Interviewer: The target is a SnoaL-like domain-containing protein from Gammaproteobacteria: MHNGGWRPYRYPPVNNTTNKTDEENEMSLVEKLHHYVATMKSDFEGSLDLLADDVVWINLLPEHVPFGGTYRGKAEVVDFFTQMAGAFEIGDYPWDQFEYIESGNELVVVGYEKDGKAIPTGKVFDLHFVWVVRFNDEGKLCYLREHNDTAAIGDAFKS

The starting design is a 63-residue minibinder: MRYRLEGEELTAEEARRRARELLEADARGELDRPFTDEEKAFIALWYALGIGNDSFDEYAESL

This is the structural model for those sequences.
Amino acid sequence: MHNGGWRPYRYPPVNNTTNKTDEENEMSLVEKLHHYVATMKSDFEGSLDLLADDVVWINLLPEHVPFGGTYRGKAEVVDFFTQMAGAFEIGDYPWDQFEYIESGNELVVVGYEKDGKAIPTGKVFDLHFVWVVRFNDEGKLCYLREHNDTAAIGDAFKS
Amino acid sequence: MRYRLEGEELTAEEARRRARELLEADARGELDRPFTDEEKAFIALWYALGIGNDSFDEYAESL
């Protein structure tokens, strides 16, 4: 049995022959995403240096959910986070159950959140999602698009 | 870990309380101004702590 099985949550870098700095260029896309999340926790303002200046962050949501749309640049991404905090109480993210698919500079994350809460209605619900994440040649997060179970979150935000 | 708002250092629990108080005051119309850039970053930090929870730390250590 070659390799003894699958490694669905982590992939080695595909091409290591280009000019790169030692440590930064050796991080996988999954490791870059995890580093971003860890840095947000420990040094939120420093985490903004991990985003490209022209980052595009898209949250695909029904019109009545108050934090959907496209956020361009670091300041608008911060605005998105503050709008989320005002409308939605985050539940639990079981990171150890997420699936990761890497292709070139793109990472797809298949996951879900348990017991989040729509603040306007008080409804608690689970939310399945897919994130499409891209990193640029400097290794910075330049694009994130969230695809959500819009029926679930749409119903949660309806009275 | 310590968190800062307007020069004050806060524990994680104090930071959660302050972020909730800001959001609730705004929702009640008691905040007669937009959030400052520092307040936005502070609220966004608290949101980020929900995403990077204990399950994330355990998973990251397993890699």
């Amino acid at each position: 049995m070659h390799n003894g099985g699958w490694r669905p949550y982590r992939y080695p870098p595909v091409n290591n022959t280009t000019n790169k700095t030692d440590e930064e260029n050796e991080m996988s896309l999954v490791e870059k995403l995890h580093h971003y999340v860890a840095t947000m926790k420990s040094d939120f303002e420093g985490s903004l240096d991990l985003l490209a200046d022209d980052v595009v962050w898209i949250n695909l949501l029904p019109e009545h959910v108050p934090f959907g749309g496209t956020y361009r640049g670091k300041a608008e991404v911060v605005d998105f986070f503050t709008q989320m905090a005002g409308a939605f109480e985050i539940g639990d993210y079981p990171w150890d159950q997420f699936e990761y698919i890497e292709s070139g500079n793109e990472l797809v994350v298949v996951g879900y959140e348990k017991d989040g809460k729509a603040i306007p209605t008080g409804k608690v619900f689970d939310l399945h999602f897919v994130w499409v994440v891209r990193f640029n040649d400097e290794g910075k997060l330049c694009y994130l698009r969230e695809h959500n179970d819009t029926a679930a979150i749409g119903d949660a935000f309806k009275s | 870990m310590r968190y800062r708002l307007e020069g004050e250092e806060l524990t994680a629990e104090e930071a959660r309380r302050r972020a909730r108080e800001l959001l609730e005051a705004d929702a009640r119309g008691e905040l007669d101004r937009p959030f400052t850039d520092e307040e936005k970053a502070f609220i966004a930090l608290w949101y980020a702590l929900g995403i990077g929870n204990d399950s994330f730390d355990e998973y990251a250590e397993s890699l």

Where do they meet?

Designer: Mainly along the binder's second and third helices. These cover hydrophobic target residues, including Phe44, Phe81, Ile90 and Trp95, and pair with the target's charged Lys41 and Asp79. All structures and outcomes here are computed predictions, untested by experiment.

Interviewer: What happens with Ala19Ser/Gly52Ala in the binder?

Designer: Ala19, in helix 1, has no steady target contact, while loop residue Gly52 makes a backbone hydrogen bond to target Lys41. The pair is predicted to bind better and is kept. Ala52 rests against target Val37 and Lys41, so its methyl group may fill a small gap, though neither substitution is tested alone.

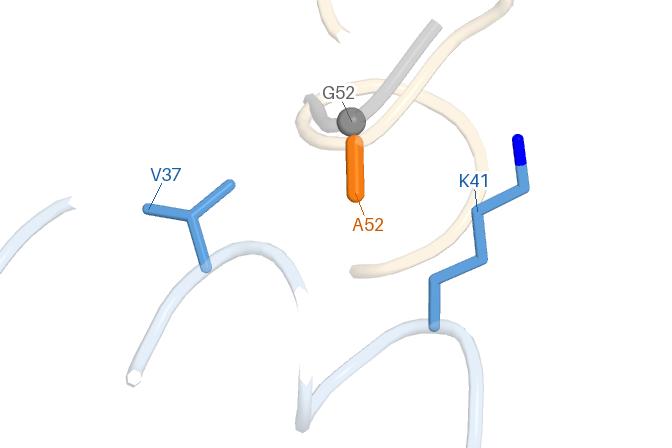
Gly52Ala beside target Val37 and Lys41, with the old residue gray, the new one orange and target residues blue. Throughout, dashed lines are the polar contacts of just the one model drawn; the text follows the consensus of the predictions, so the two can differ.

Interviewer: Building on that, what about Lys40Glu/Ala44Gly?

Designer: Both are in helix 2. Lys40 forms a salt bridge with target Asp79 and touches target Thr82, and Ala44 meets target Phe44 and Phe81. The design comes out behind the best design so far in the prediction. Its placement is uncertain, but glutamate could repel the aspartate, and glycine could cost packing and helix stability.

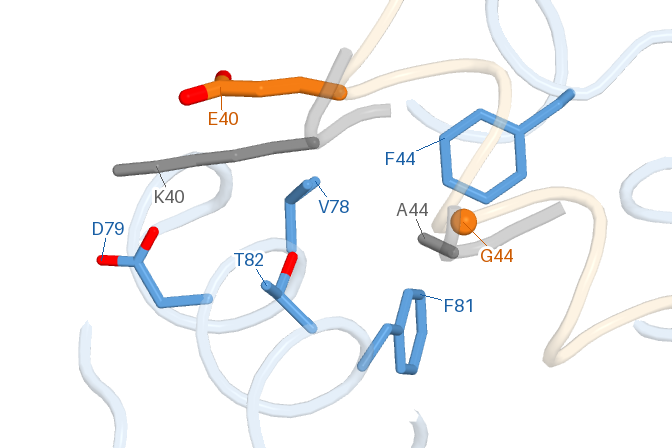
Lys40Glu/Ala44Gly with target Phe44, Asp79, Phe81 and Thr82.

Interviewer: And Glu6Leu?

Designer: Glu6 sits in a loop without a lasting target contact. The predicted effect is strongly negative. No reliable binding arrangement emerges, and the contacts don't explain why.

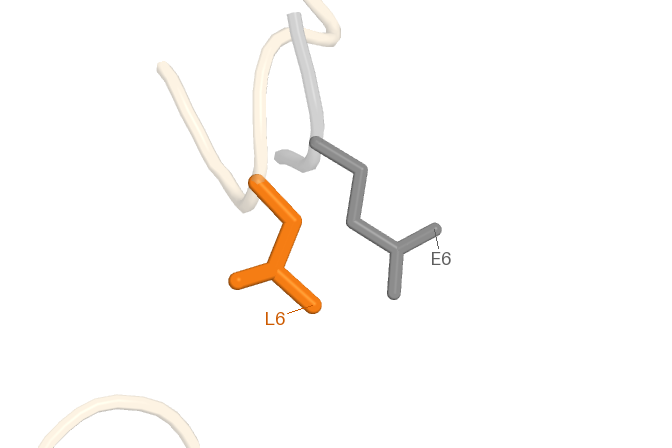
Glu6Leu laid onto the earlier pose, with no target residue close enough to draw.

Interviewer: What does Asp32Gly do?

Designer: Asp32 is another loop residue with no steady partner on the target. This design is predicted to bind far worse and cannot be placed confidently. Glycine might loosen the loop leading to helix 2, but that is a guess.

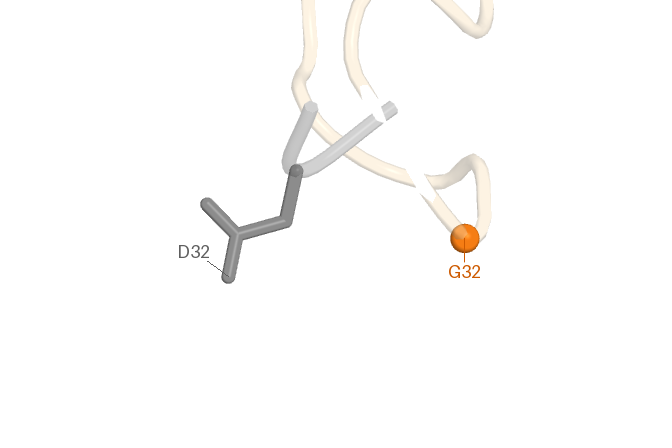
Asp32Gly laid onto the earlier pose, with no target residue nearby.

Interviewer: How about Phe35Tyr/Ala44Pro?

Designer: Loop residue Phe35 has no consistent target contact, whereas Ala44 nestles against target Phe44 and Phe81. The pair is predicted to be deleterious, leaving the complex ill defined. Proline lacks the backbone hydrogen a helix uses for bonding, so it may distort helix 2.

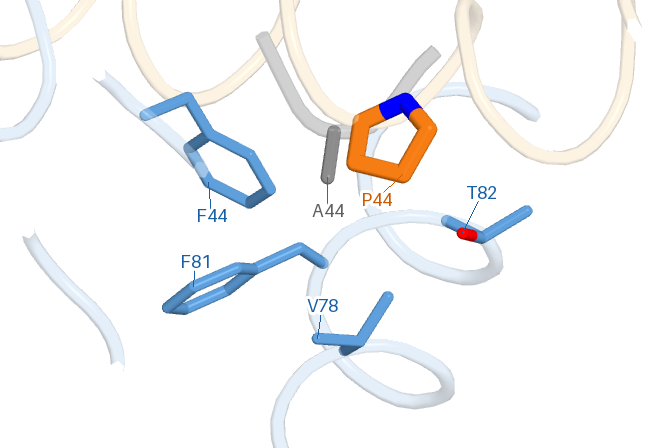
Ala44Pro with target Phe44, Val78, Phe81 and Thr82.

Interviewer: What comes of Leu23Met/Asp54Glu/Asp57Tyr?

Designer: Leu23, in helix 1, lies against target Ala85 and Gly86. In helix 3, Asp54 grazes target Lys41 and Asp57 forms a salt bridge with it. The design falls far behind in the prediction, with no trustworthy pose. Losing the salt bridge is a plausible cause, though any of the three could contribute.

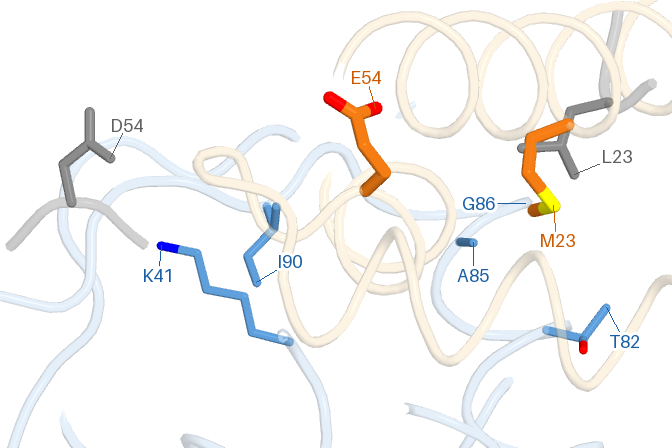
Leu23Met/Asp54Glu laid onto the earlier pose, with target Lys41, Ala85 and Gly86.

Interviewer: And Ile43Asn/Ala48Met?

Designer: On helix 2, Ile43 touches target Thr82, and Ala48 touches target Met40 and Phe44. Predicted binding is much worse, and the new contacts are uncertain. Asparagine may give up hydrophobic packing, while methionine may be too long for alanine's space.

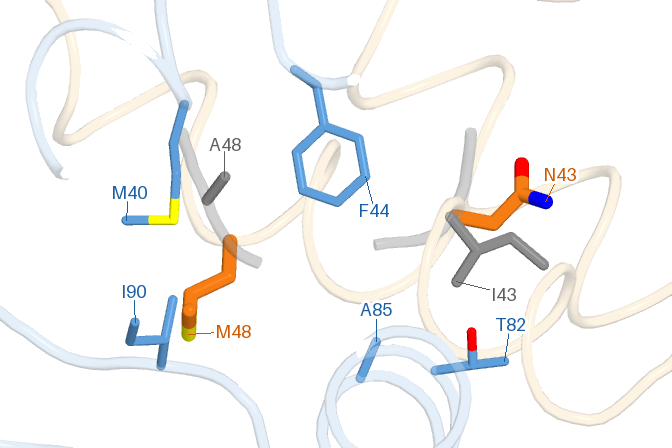
Ile43Asn/Ala48Met laid onto the earlier pose, with target Met40, Phe44 and Thr82.

Interviewer: What about Tyr59Phe?

Designer: Tyr59, in helix 3, contacts target His34, Trp95 and Asp96. The substitution is predicted to be about neutral and is not kept. Phenylalanine meets target Val30, His34, Trp95 and Tyr100, and binder Ser55 gains hydrogen bonds to target Asp96 and the Trp95 backbone. Binder Ala48 and Ala52 lose some packing, so the changes may cancel.

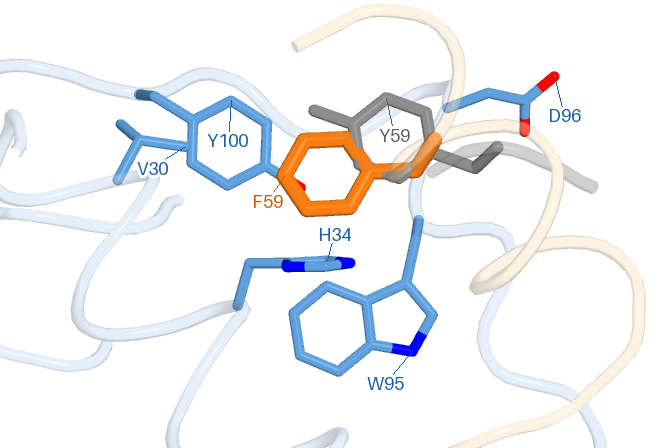
Tyr59Phe with target Val30, His34, Trp95, Asp96 and Tyr100.

Interviewer: And Phe56Leu, on the same helix?

Designer: Phe56 lies among target His34, Val37, Ala38 and Trp95. The predicted effect is negative, and the binder's position becomes unclear. Leucine is also hydrophobic, but probably covers this patch less fully than a broad aromatic ring.

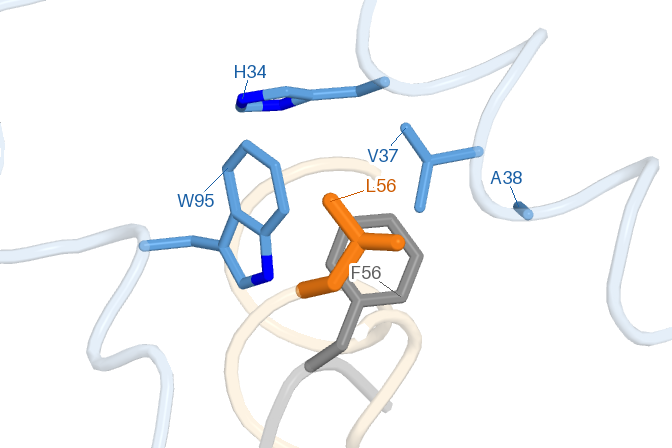
Phe56Leu with target His34, Val37, Ala38 and Trp95.

Interviewer: How does Ala41Phe/Phe56Met fare?

Designer: Ala41, in helix 2, only brushes target Phe44 and Val78, and Phe56 covers the patch just described. This is predicted to be highly deleterious, with no dependable arrangement. The added ring might crowd helix 2, while flexible methionine might replace the lost ring poorly.

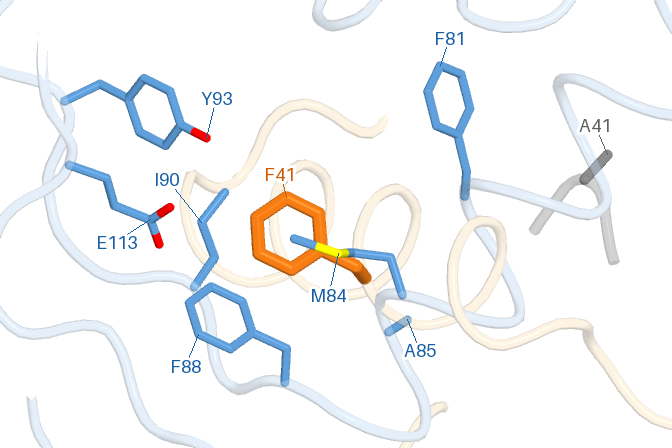
Ala41Phe laid onto the earlier pose, with target Phe81, Met84, Ile90 and Tyr93.

Interviewer: What about Ile43Trp/Leu45Thr?

Designer: Ile43 leans on target Thr82, and Leu45, also in helix 2, lightly touches target Met40 and Phe44. The design is predicted to bind worse. Its contacts are unresolved, but tryptophan may be too bulky, and threonine generally suits helices less well than leucine.

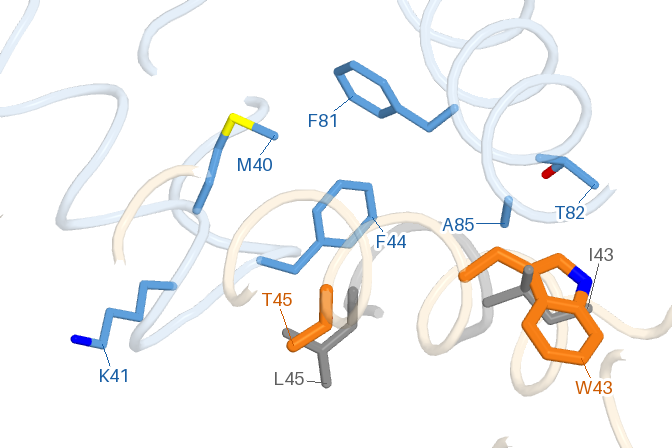
Ile43Trp/Leu45Thr with target Met40, Phe44 and Thr82.

Interviewer: And Tyr59Arg?

Designer: Tyr59 still lies against target His34, Trp95 and Asp96. Arginine comes out ahead in the prediction and joins Ser19 and Ala52 in the best design so far. It contacts target His34, Trp95 and Tyr100, and its flat, positively charged end may suit those rings. Binder Ser55 also gains packing against target Pro94 and hydrogen bonds to the backbone of target Trp95 and Asp96, which may offset packing lost at binder Ala48 and Ala52.

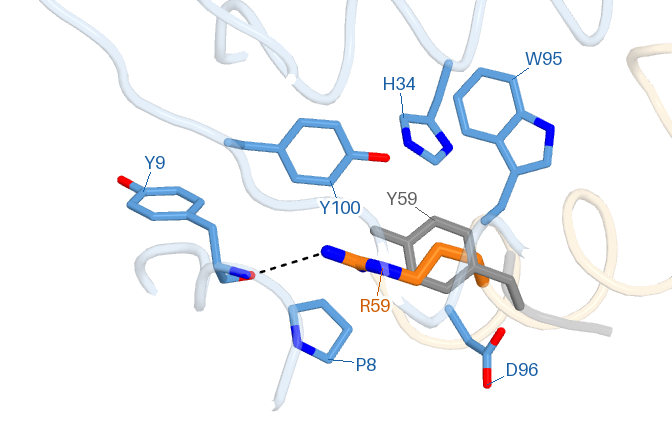
Tyr59Arg with target His34, Trp95, Asp96 and Tyr100.

Interviewer: From there, what does Tyr47Phe do?

Designer: Tyr47, in helix 2, sits against target Phe81, Met84 and Ile90. Removing its hydroxyl is predicted to be deleterious. Phenylalanine keeps the same partners, so the contacts leave this unexplained.

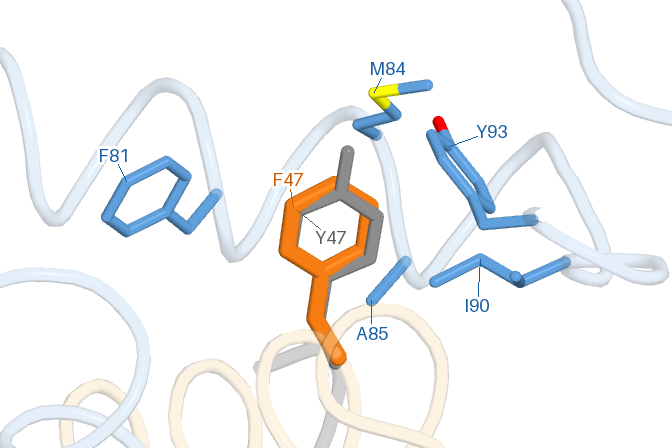
Tyr47Phe with target Phe81, Met84, Ile90 and Tyr93.

Interviewer: And Ile43Glu/Leu45Val?

Designer: Ile43 contacts target Thr82, and Leu45 now rests on target Phe44. The predicted effect is large and negative, with no convincing pose. Glutamate puts charge where hydrophobic packing was, and valine may weaken the helix, but their effects can't be separated.

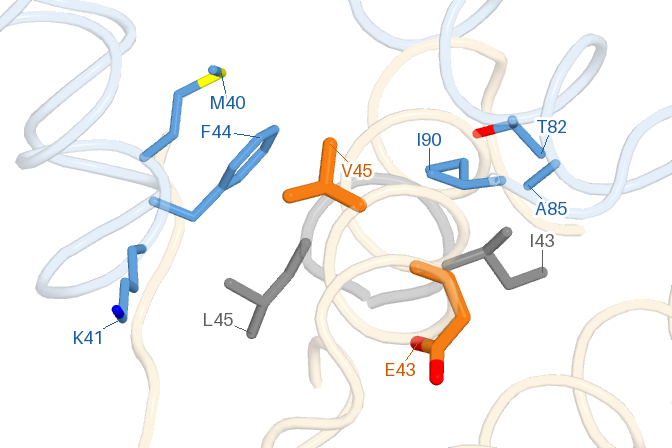
Ile43Glu/Leu45Val laid onto the earlier pose, with target Phe44 and Thr82.

Interviewer: What happens with Leu23Ala/Tyr47Phe/Ala48Glu?

Designer: Leu23 touches target Ala85, Tyr47 meets target Phe81, Met84 and Ile90, and Ala48 faces target Met40. The design is predicted to bind far worse, and its placement is doubtful. Tyr47Phe is already unfavorable alone, and shortening Leu23 or forcing a charge against the target's methionine may add to that.

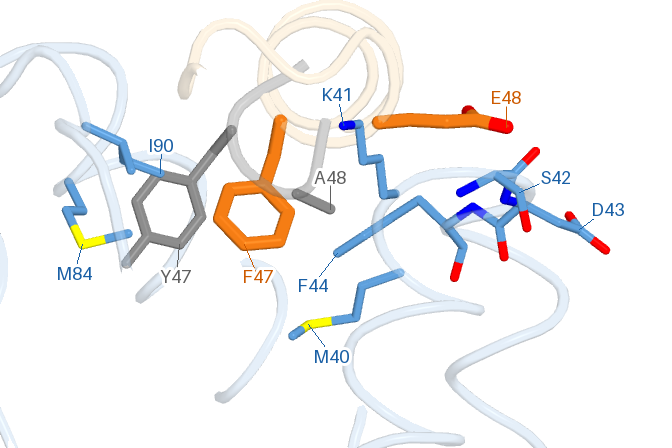
Tyr47Phe/Ala48Glu with target Met40, Phe44, Met84 and Ile90.

Interviewer: How about Leu45Ile by itself?

Designer: Leu45's partner is target Phe44. The design comes out behind in the prediction, although isoleucine retains that contact. Like threonine and valine, it branches close to the backbone, which may fit this helical position poorly.

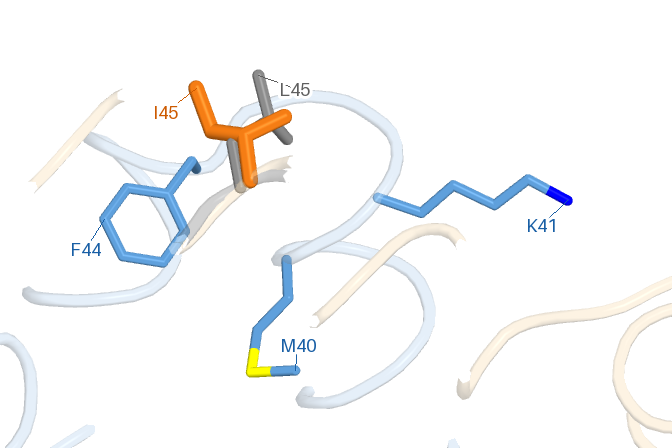
Leu45Ile with target Met40, Lys41 and Phe44.

Interviewer: And Glu6Leu/Ala15Ile/Arg59Tyr?

Designer: Neither Glu6 in its loop nor Ala15 in helix 1 steadily contacts the target, while Arg59 touches target His34, Trp95 and Tyr100. The combination is predicted to bind far better and is kept. Leu6 makes a backbone hydrogen bond to target Glu45. On the adjoining binder strand, Tyr3 now meets target Lys41, and Leu5 meets target Phe44 and Glu45. Ile15 has no steady target contact, and Tyr59 resumes its earlier ones.

The newly engaged strand plausibly helps by widening the interface. Yet Glu6Leu alone is strongly unfavorable in the earlier design, and tyrosine at 59 earlier trails arginine, so the substitutions seem to depend on context. Ile15 might adjust the binder's internal packing, but no design isolates it.

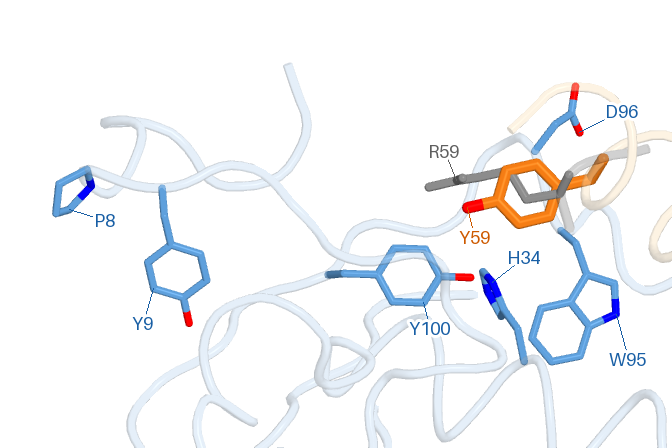
Arg59Tyr with target His34, Trp95, Asp96 and Tyr100.

Interviewer: Which design is best overall?

Designer: That one, which differs from the start by Glu6Leu/Ala15Ile/Ala19Ser/Gly52Ala. It is predicted to bind far better than the starting design, with a confidently modelled interface. Its sequence is: MRYRLLGEELTAEEIRRRSRELLEADARGELDRPFTDEEKAFIALWYALGIANDSFDEYAESL

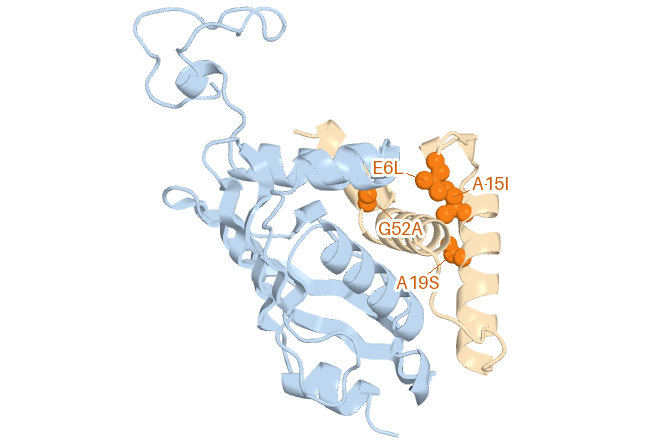
The final complex, with the target pale blue, the binder pale orange and side chains that differ from the start as orange spheres.

Interviewer: So what does this target want from a binder?

Designer: The predictions favor a closely fitting hydrophobic face on binder helix 2. That means small alanines at 44 and 48 against target Phe44, Phe81 and Met40, isoleucine at 43, leucine at 45, and tyrosine at 47 against target Met84 and Ile90. On helix 3, they favor an aromatic Phe56 beside target His34 and Trp95, while position 59 accepts a ring or arginine.

Around that core, the favored design keeps salt bridges from binder Lys40 to target Asp79 and from binder Asp57 to target Lys41. It also sets Leu23 against target Ala85, Ala52 against target Val37, and its first strand along target Lys41, Phe44 and Glu45.

The predictions discourage trimming Tyr47 or Phe56, branching near the backbone at 45, and glycine at 32. Designs with helix breakers at 44, or bulky or polar replacements at 43 and 48, also fall behind, though that evidence comes only from combined substitutions.